Biochemist: How does a small helical protein cover exposed aromatic and aliphatic side chains while accommodating the charges around them? That is the problem at this site on eukaryotic translation initiation factor 3 subunit K.

The target is: MAMFEQMRANVGKLLKGIDRYNPENLATLERYVETQAKENAYDLEANLAVLKLYQFNPAFFQTTVTAQILLKALTNLPHTDFTLCKCMIDQAHQEERPIRQILYLGDLLETCHFQAFWQALDENMDLLEGITGFEDSVRKFICHVVGITYQHIDRWLLAEMLGDLSDSQLKVWMSKYGWSADESGQIFICSQEESIKPKNIVEKIDFDSVSSIMASSQ

The starting 66-residue minibinder is: GSERERMKAILRRILRQLFARWNRARRRRDALAARGLTGSRAYRRYEAIMRMLEEDIKEVVALLQQ

Computed backbone of the complex, before any changes:
């Protein structure tokens, strides 16, 4: 976090006015993206500026930096940052690894296919090189989804959704949200009837569609 | 100075790229509409791209007028 905070004020100046279009600032902005990844920090405005500079100066496109930007955007779900970043990347780049695989991972998260997400991530762990805190950021998002979707959830299902957590790991996450288990292995999430949705609503409704509806109403 | 003129040249090039990109997105959106796919994720994506490009166009024009 220390290097991110040291760079933040100077980077902020580079994002103002005409300087945000100056490709000579790319090297500084790219180091800032890398710092965000390593220190588990996030600055969407700066990252979008990098993507725009690549868009306007295709010869400067950097696959590694773009991958870092996309992965960091996924750490801010359910906000629409990932969709926004995706829109700024030329389609040819989206068709090749690693970007293609990151877009697949993002689609799985946005459609709440969490088991498939963890399986795909396990097969692609090289993508997380130099990225601190990605899995736990995803777990926070999943816990947010669980918190708005379930009144009760099976202990095994929650552990599976969070990436096949051990019992001790699961207890840590449950305590963060004040969730408690009974002796039968059912975890109490919320008692409110306005929080009760059909327990299969996440499975029946494309989360990407729900996220798009929520973003458009804002 | 020469730096100001260099940046104006960059901005004029970017403006041409923005119009070209906006037109490509418009054509792709319109092709989806012709297929009855105005409710699709792809259609909504191209509309979002167009709105972003329009905002970029406004900003670049304002900077060129300084």
């Amino acid at each position: 976090m220390a290097m991110f905070e040291q760079m933040r004020a100077n980077v902020g100046k580079l994002l103002k006015g005409i300087d945000r279009y100056n490709p000579e600032n790319l090297a500084t902005l790219e180091r800032y993206v890398e710092t965000q990844a390593k220190e588990n920090a996030y600055d969407l405005e700066a990252n979008l500026a990098v993507l725009k500079l690549y868009q306007f100066n295709p010869a400067f496109f950097q696959t590694t930096v773009t991958a870092q930007i996309l992965l960091k955007a996924l750490t801010n779900l359910p906000h629409t940052d990932f969709t926004l970043c995706k829109c700024m990347i030329d389609q040819a780049h989206q068709e090749e690894r690693p970007i293609r695989q990151i877009l697949y991972l993002g689609d799985l998260l946005e459609t709440c296919h969490f088991q498939a997400f963890w399986q795909a991530l396990d097969e692609n762990m090289d993508l997380l090189e130099g990225i601190t805190g990605f899995e736990d950021s995803v777990r926070k998002f999943i816990c947010h989804v669980v918190g708005i979707t379930y009144q009760h959830i099976d202990r095994w299902l929650l552990a599976e959704m969070l990436g096949d957590l051990s019992d001790s790991q699961l207890k840590v996450w449950m305590s963060k949200y004040g969730w408690s288990a009974d002796e039968s292995g059912q975890i109490f999430i919320c008692s409110q009837e306005e929080s009760i949705k059909p327990k299969n609503i996440v499975e029946k409704i494309d989360f990407d569609s729900v996220s798009s509806i929520m973003a458009s109403s804002q | 100075g020469s730096e100001r003129e260099r940046m104006k040249a960059i901005l004029r090039r970017i403006l041409r790229q923005l119009f070209a990109r906006w037109n490509r997105a418009r054509r792709r959106r319109d092709a989806l509409a012709a297929r009855g796919l105005t409710g699709s994720r792809a259609y909504r994506r191209y509309e979002a791209i167009m709105r972003m490009l329009e905002e970029d166009i406004k900003e670049v024009v304002a900077l060129l007028q300084q």

Structural biologist: Every structure and outcome here is a computed prediction, not a measurement.

Biochemist: Do the binder swaps R6P and L63V weaken the interaction?

Structural biologist: Yes, the predicted interaction weakens. In helix 1, R6 loses its salt bridge to target E24. In helix 2, L63 lies against target G17, I18 and Y21, whereas valine reaches only I18. The binder shifts, and either swap could be responsible.

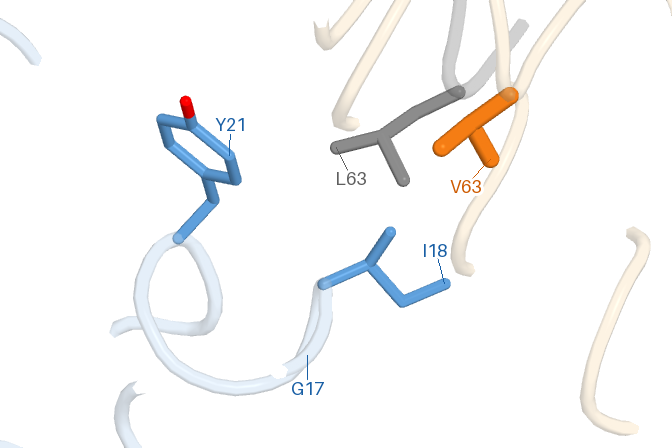
L63V beside target G17, I18 and Y21, with the old side chain gray, the new orange and target residues blue. Each close-up shows one of several predicted models, with close polar atoms joined by dashes; the discussion ignores those that don't recur across predictions.

Biochemist: Statement: R6Q, M7H, Q17H and R41M would impair recognition. True?

Structural biologist: True, predicted recognition is far worse. The original residues bridge to target E24 and D208 and touch I18, N22 and F56. This variant cannot be placed reliably, so its contacts are unknown.

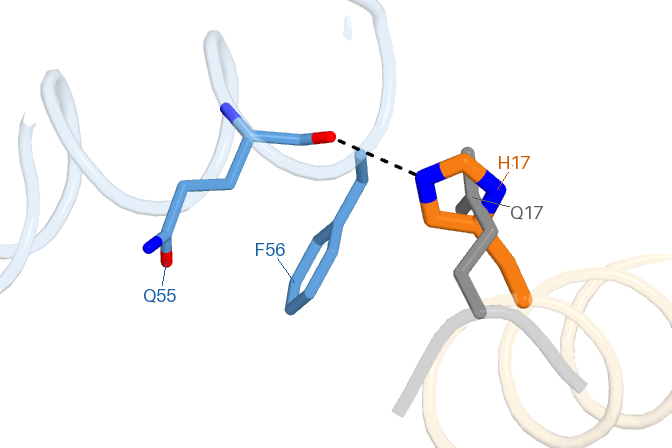
Q17H beside target Q55 and F56.

Biochemist: Before I order M52V, D56E, E59I and Q65M, do they hurt binding?

Structural biologist: Yes, modelled binding suffers. Along helix 2, M52 rests on target L84, C87 and M88, a patch valine only grazes. I59 cannot hydrogen-bond to target Y21, although E56 now does, while still pairing with target K52. Position 65 makes no lasting contact. The binder moves, and no single swap can be blamed.

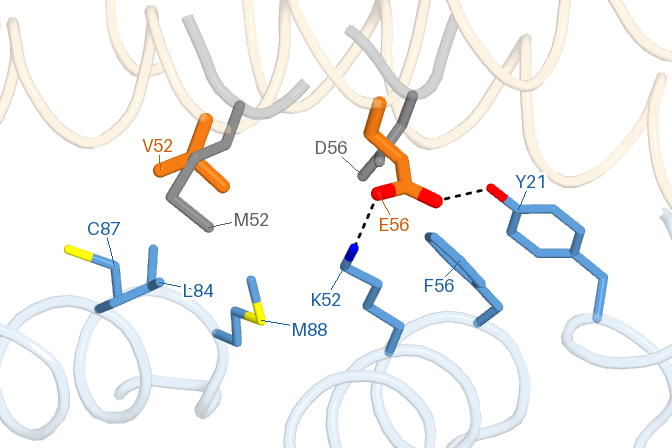
D56E and M52V among target Y21, K52, L84, C87 and M88.

Biochemist: Does R44N weaken the interaction?

Structural biologist: No, the predicted interaction is essentially unaffected. Neither side chain at this helix 2 position steadily engages the target.

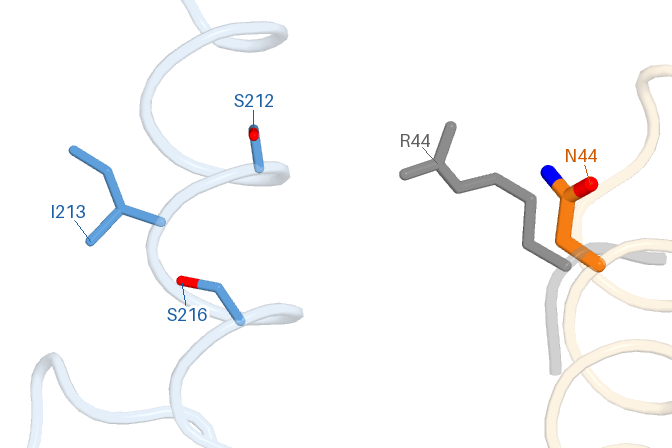
R44N with target S212, I213 and S216.

Biochemist: R21E would impair recognition. True?

Structural biologist: True, according to the prediction. From helix 1, R21 leans on target Q55, hydrogen-bonds to its backbone and pairs with target D90. Glutamate does none of this, and D90 may repel it.

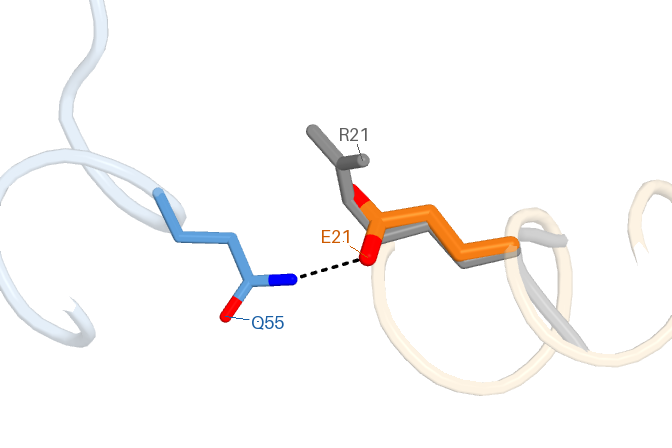
R21E near target Q55, with the old binder laid onto the new pose.

Biochemist: Before V60A goes on the order sheet, does it hurt?

Structural biologist: Yes, computed binding suffers. V60 in helix 2 sits against target Y21, and alanine seems too short to reach the ring.

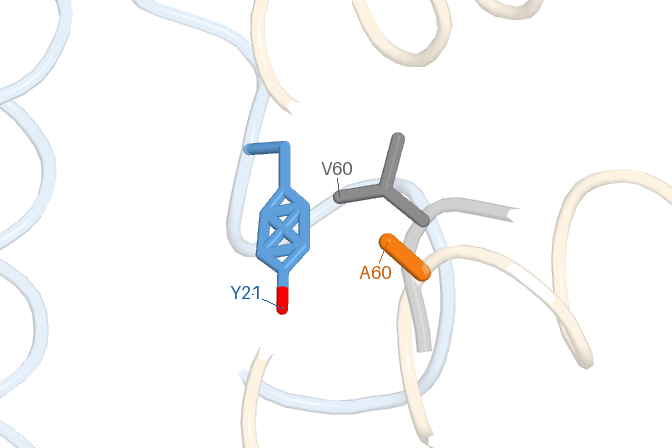
V60A beside target Y21.

Biochemist: Does Q17R loosen the interaction?

Structural biologist: Yes, the predicted loss is large. Q17 in helix 1 lies against target F56 and hydrogen-bonds to its backbone. Arginine contacts target P58 instead, which suggests that staying on F56 matters.

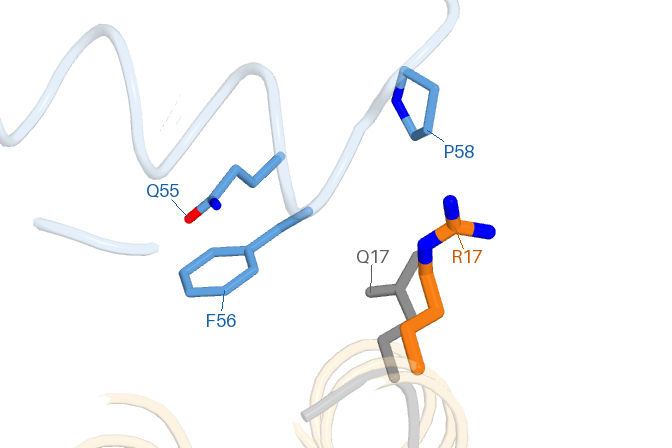
Q17R with target Q55, F56 and P58.

Biochemist: I14V, Q17M, R41Y and R44I would impair recognition. True?

Structural biologist: Not true; predicted recognition stays steady. V14 still touches target Y21 and F56, and M17 stays on F56 without the hydrogen bond, so packing may suffice there. Y41 gives up the salt bridge to target D208, and position 44 remains unengaged.

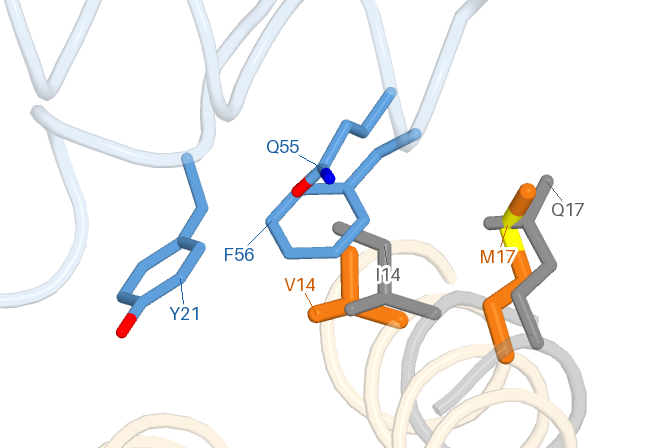
I14V and Q17M beside target Y21, Q55 and F56.

Biochemist: Before I order R6L, R41Q, R44P and R45K, do they hurt binding?

Structural biologist: Yes, binding is expected to suffer, so the starting sequence is still the best design so far. Positions 6 and 41 lose their salt bridges to target E24 and D208, and the binder shifts. R45 skims target K86, C87 and Q94, while lysine skims Q91. Proline may also distort helix 2, but these effects cannot be separated.

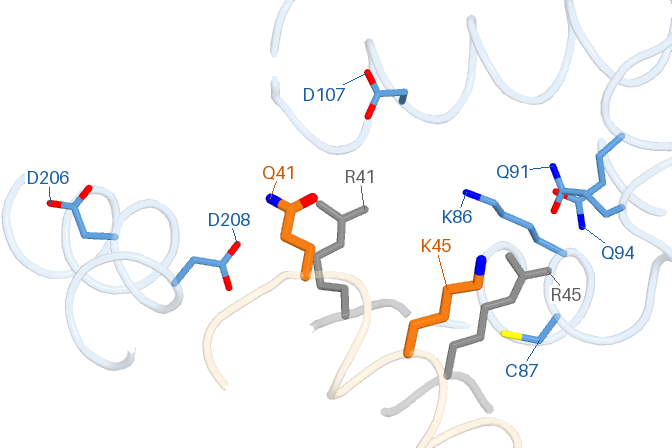
R45K and R41Q with target K86, C87, Q91, Q94 and D208.

Biochemist: Does E59D weaken the interaction?

Structural biologist: No, the predicted interaction tightens, and this becomes the best design so far, with D59 carried forward. Both acids touch and hydrogen-bond to target Y21 from helix 2, so the contacts don't explain the gain.

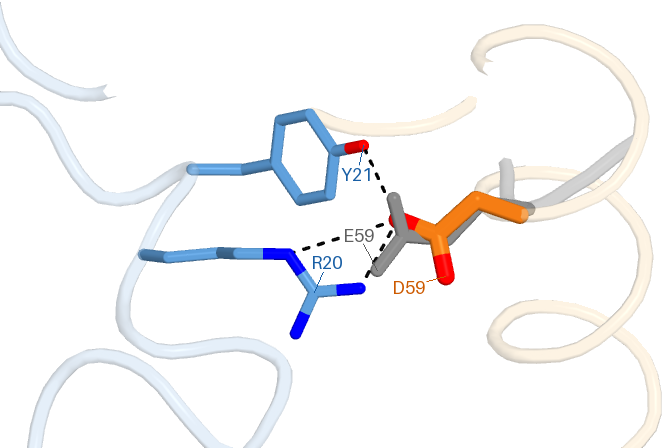
E59D beside target R20 and Y21.

Biochemist: Adding M7S and Q17L would impair recognition. True?

Structural biologist: True, modelled recognition falls sharply. In helix 1, M7 covers target I18, Y21 and N22, and Q17 holds target F56. Serine offers much less nonpolar surface and leucine's side chain cannot hydrogen-bond, but the variant's placement is too uncertain to say what either does.

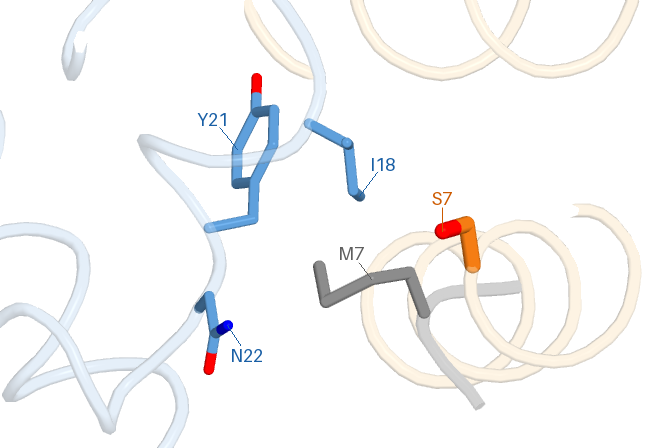
M7S beside target I18, Y21 and N22.

Biochemist: Before I put M7L on the order sheet, does it hurt binding?

Structural biologist: Yes, predicted binding suffers. Leucine keeps methionine's contacts with target I18 and N22 but misses Y21. The longer, unbranched methionine probably reaches the ring more easily.

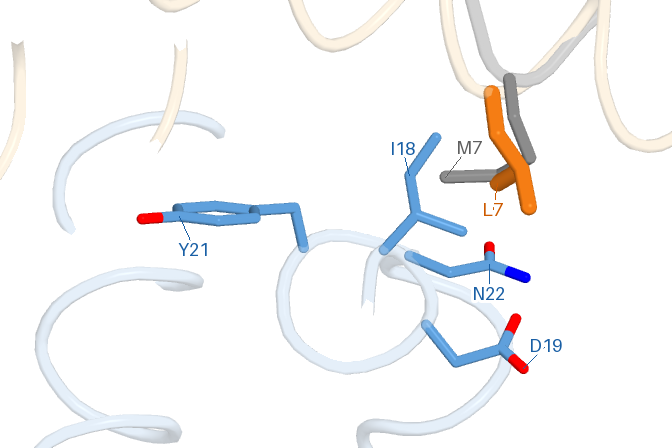
M7L beside target I18, D19, Y21 and N22.

Biochemist: Do R21L, R45H, D56W and L63V weaken the interaction?

Structural biologist: Yes, the computed interaction is far weaker. L21 gives up target Q55 and D90, and V63 loses target Y21. W56 lies against target K52, F56 and M88 but cannot keep aspartate's salt bridge to K52. The binder moves, with position 45 leaving target K86 for I205, D206 and V210. The new packing apparently fails to repay the losses.

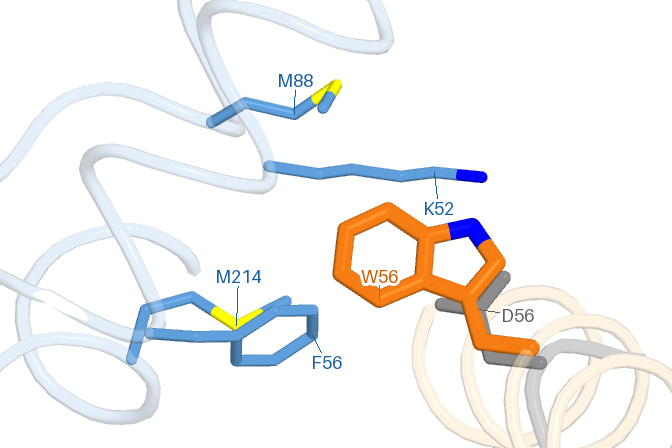
D56W with target K52, F56 and M88, with the old binder laid onto the new pose.

Biochemist: R35Q, Y46E, A48L and L53V would impair recognition. True?

Structural biologist: Not true; predicted recognition improves greatly, and all four swaps join D59 in the best design so far. In helix 2, L48 reaches target L84 and C87, where alanine made no lasting contact. The other three positions stay off the target before and after. Covering that nonpolar patch is a plausible cause, though A48L is not tested alone. The binder also resettles: R41 pairs with target D107, while R21 loses its polar links to target Q55 and D90.

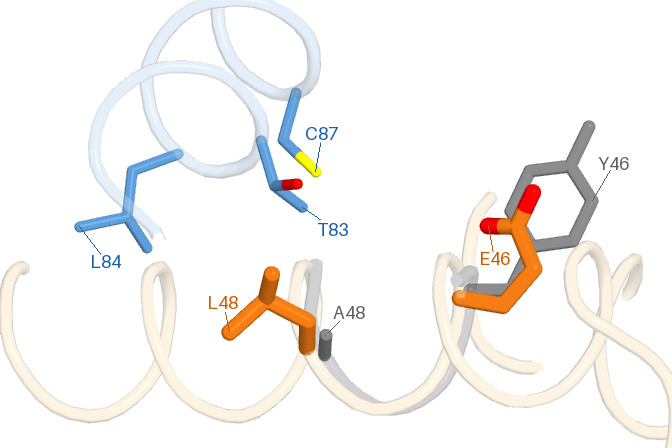
A48L and Y46E with target T83, L84 and C87.

Biochemist: Before I order M52L and D56T, do they hurt binding?

Structural biologist: No, they are predicted to be essentially neutral, and this variant is set aside. L52 keeps target L84 but loses M88, and T56 trades the salt bridge with target K52 for contact with Y21. Binder R21 regains its polar links, while M7 slips off target Y21. The gains and losses may cancel.

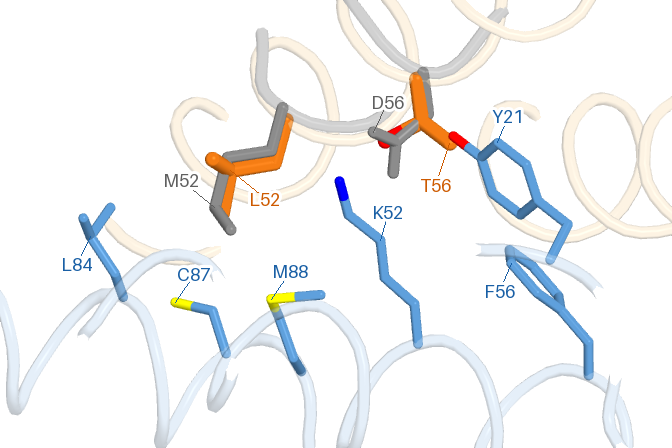
M52L and D56T among target Y21, K52, L84 and M88.

Biochemist: Do L11R, R21H, M52L and V60L weaken the interaction?

Structural biologist: Yes, the modelled loss is large, and no dependable arrangement emerges. Beforehand, L11 and V60 both touch target Y21, R21 leans on target Q55, and M52 covers target L84 and M88. Putting a charge at position 11, against target I18 and Y21, could be costly, but the other swaps may contribute.

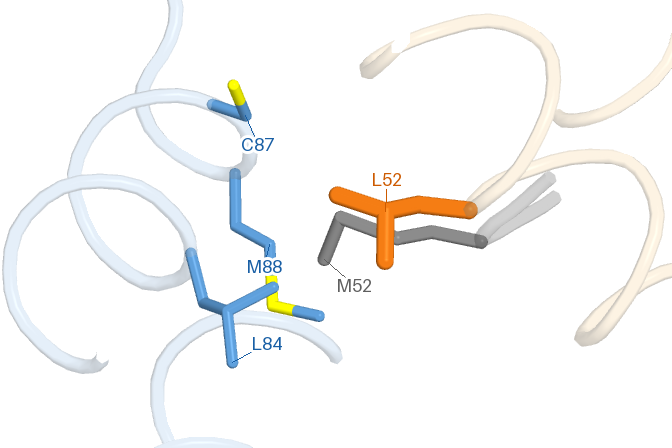
M52L beside target L84, C87 and M88.

Biochemist: R45E and D56T would impair recognition. True?

Structural biologist: Not true; recognition is predicted to improve, and both swaps are kept. R45 only brushes target C87, whereas glutamate rests on it and forms a salt bridge with target K86. T56 again exchanges target K52 for Y21. Elsewhere, binder R21 and R41 gain salt bridges to target D90 and E110, respectively. The charge reversal likely suits K86, although neither swap is isolated.

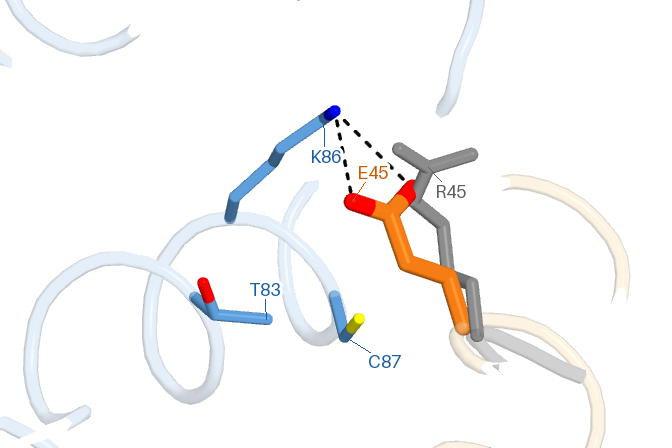
R45E beside target T83, K86 and C87.

Biochemist: Which design is best overall?

Structural biologist: That one, which is predicted to bind far better than the start, with a confidently modelled interface. It carries R35Q, R45E, Y46E, A48L, L53V, D56T and E59D.

Its sequence is: GSERERMKAILRRILRQLFARWNRARRRRDALAAQGLTGSRAYREEELIMRMVEETIKDVVALLQQ

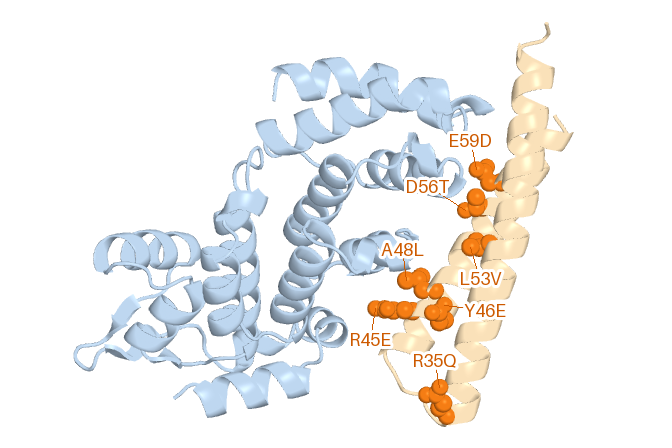
The final complex, with the target pale blue, the binder pale orange and side chains that differ from the start as orange spheres.

Biochemist: So what does this target want from a binder?

Structural biologist: The predictions favor nonpolar side chains with enough reach to cover three patches. Binder M7, L11, V60 and L63 surround target I18 and Y21. Binder I14, Q17 and L18 cover target F56, and binder L48, I49 and M52 cover target L84, C87 and M88.

Around those patches they favor complementary charges: binder R6 by target E24, R21 by target D90, R41 by target D107 and E110, and E45 by target K86. Aspartate is preferred to glutamate at position 59, where it hydrogen-bonds to target Y21 and, in the final design, pairs with target R20. Position 56 accommodates aspartate or threonine.

The single swaps argue against leucine at 7, arginine at 17, glutamate at 21 and alanine at 60. Less certainly, the combined swaps argue against prolines within the helices and a charge at position 11.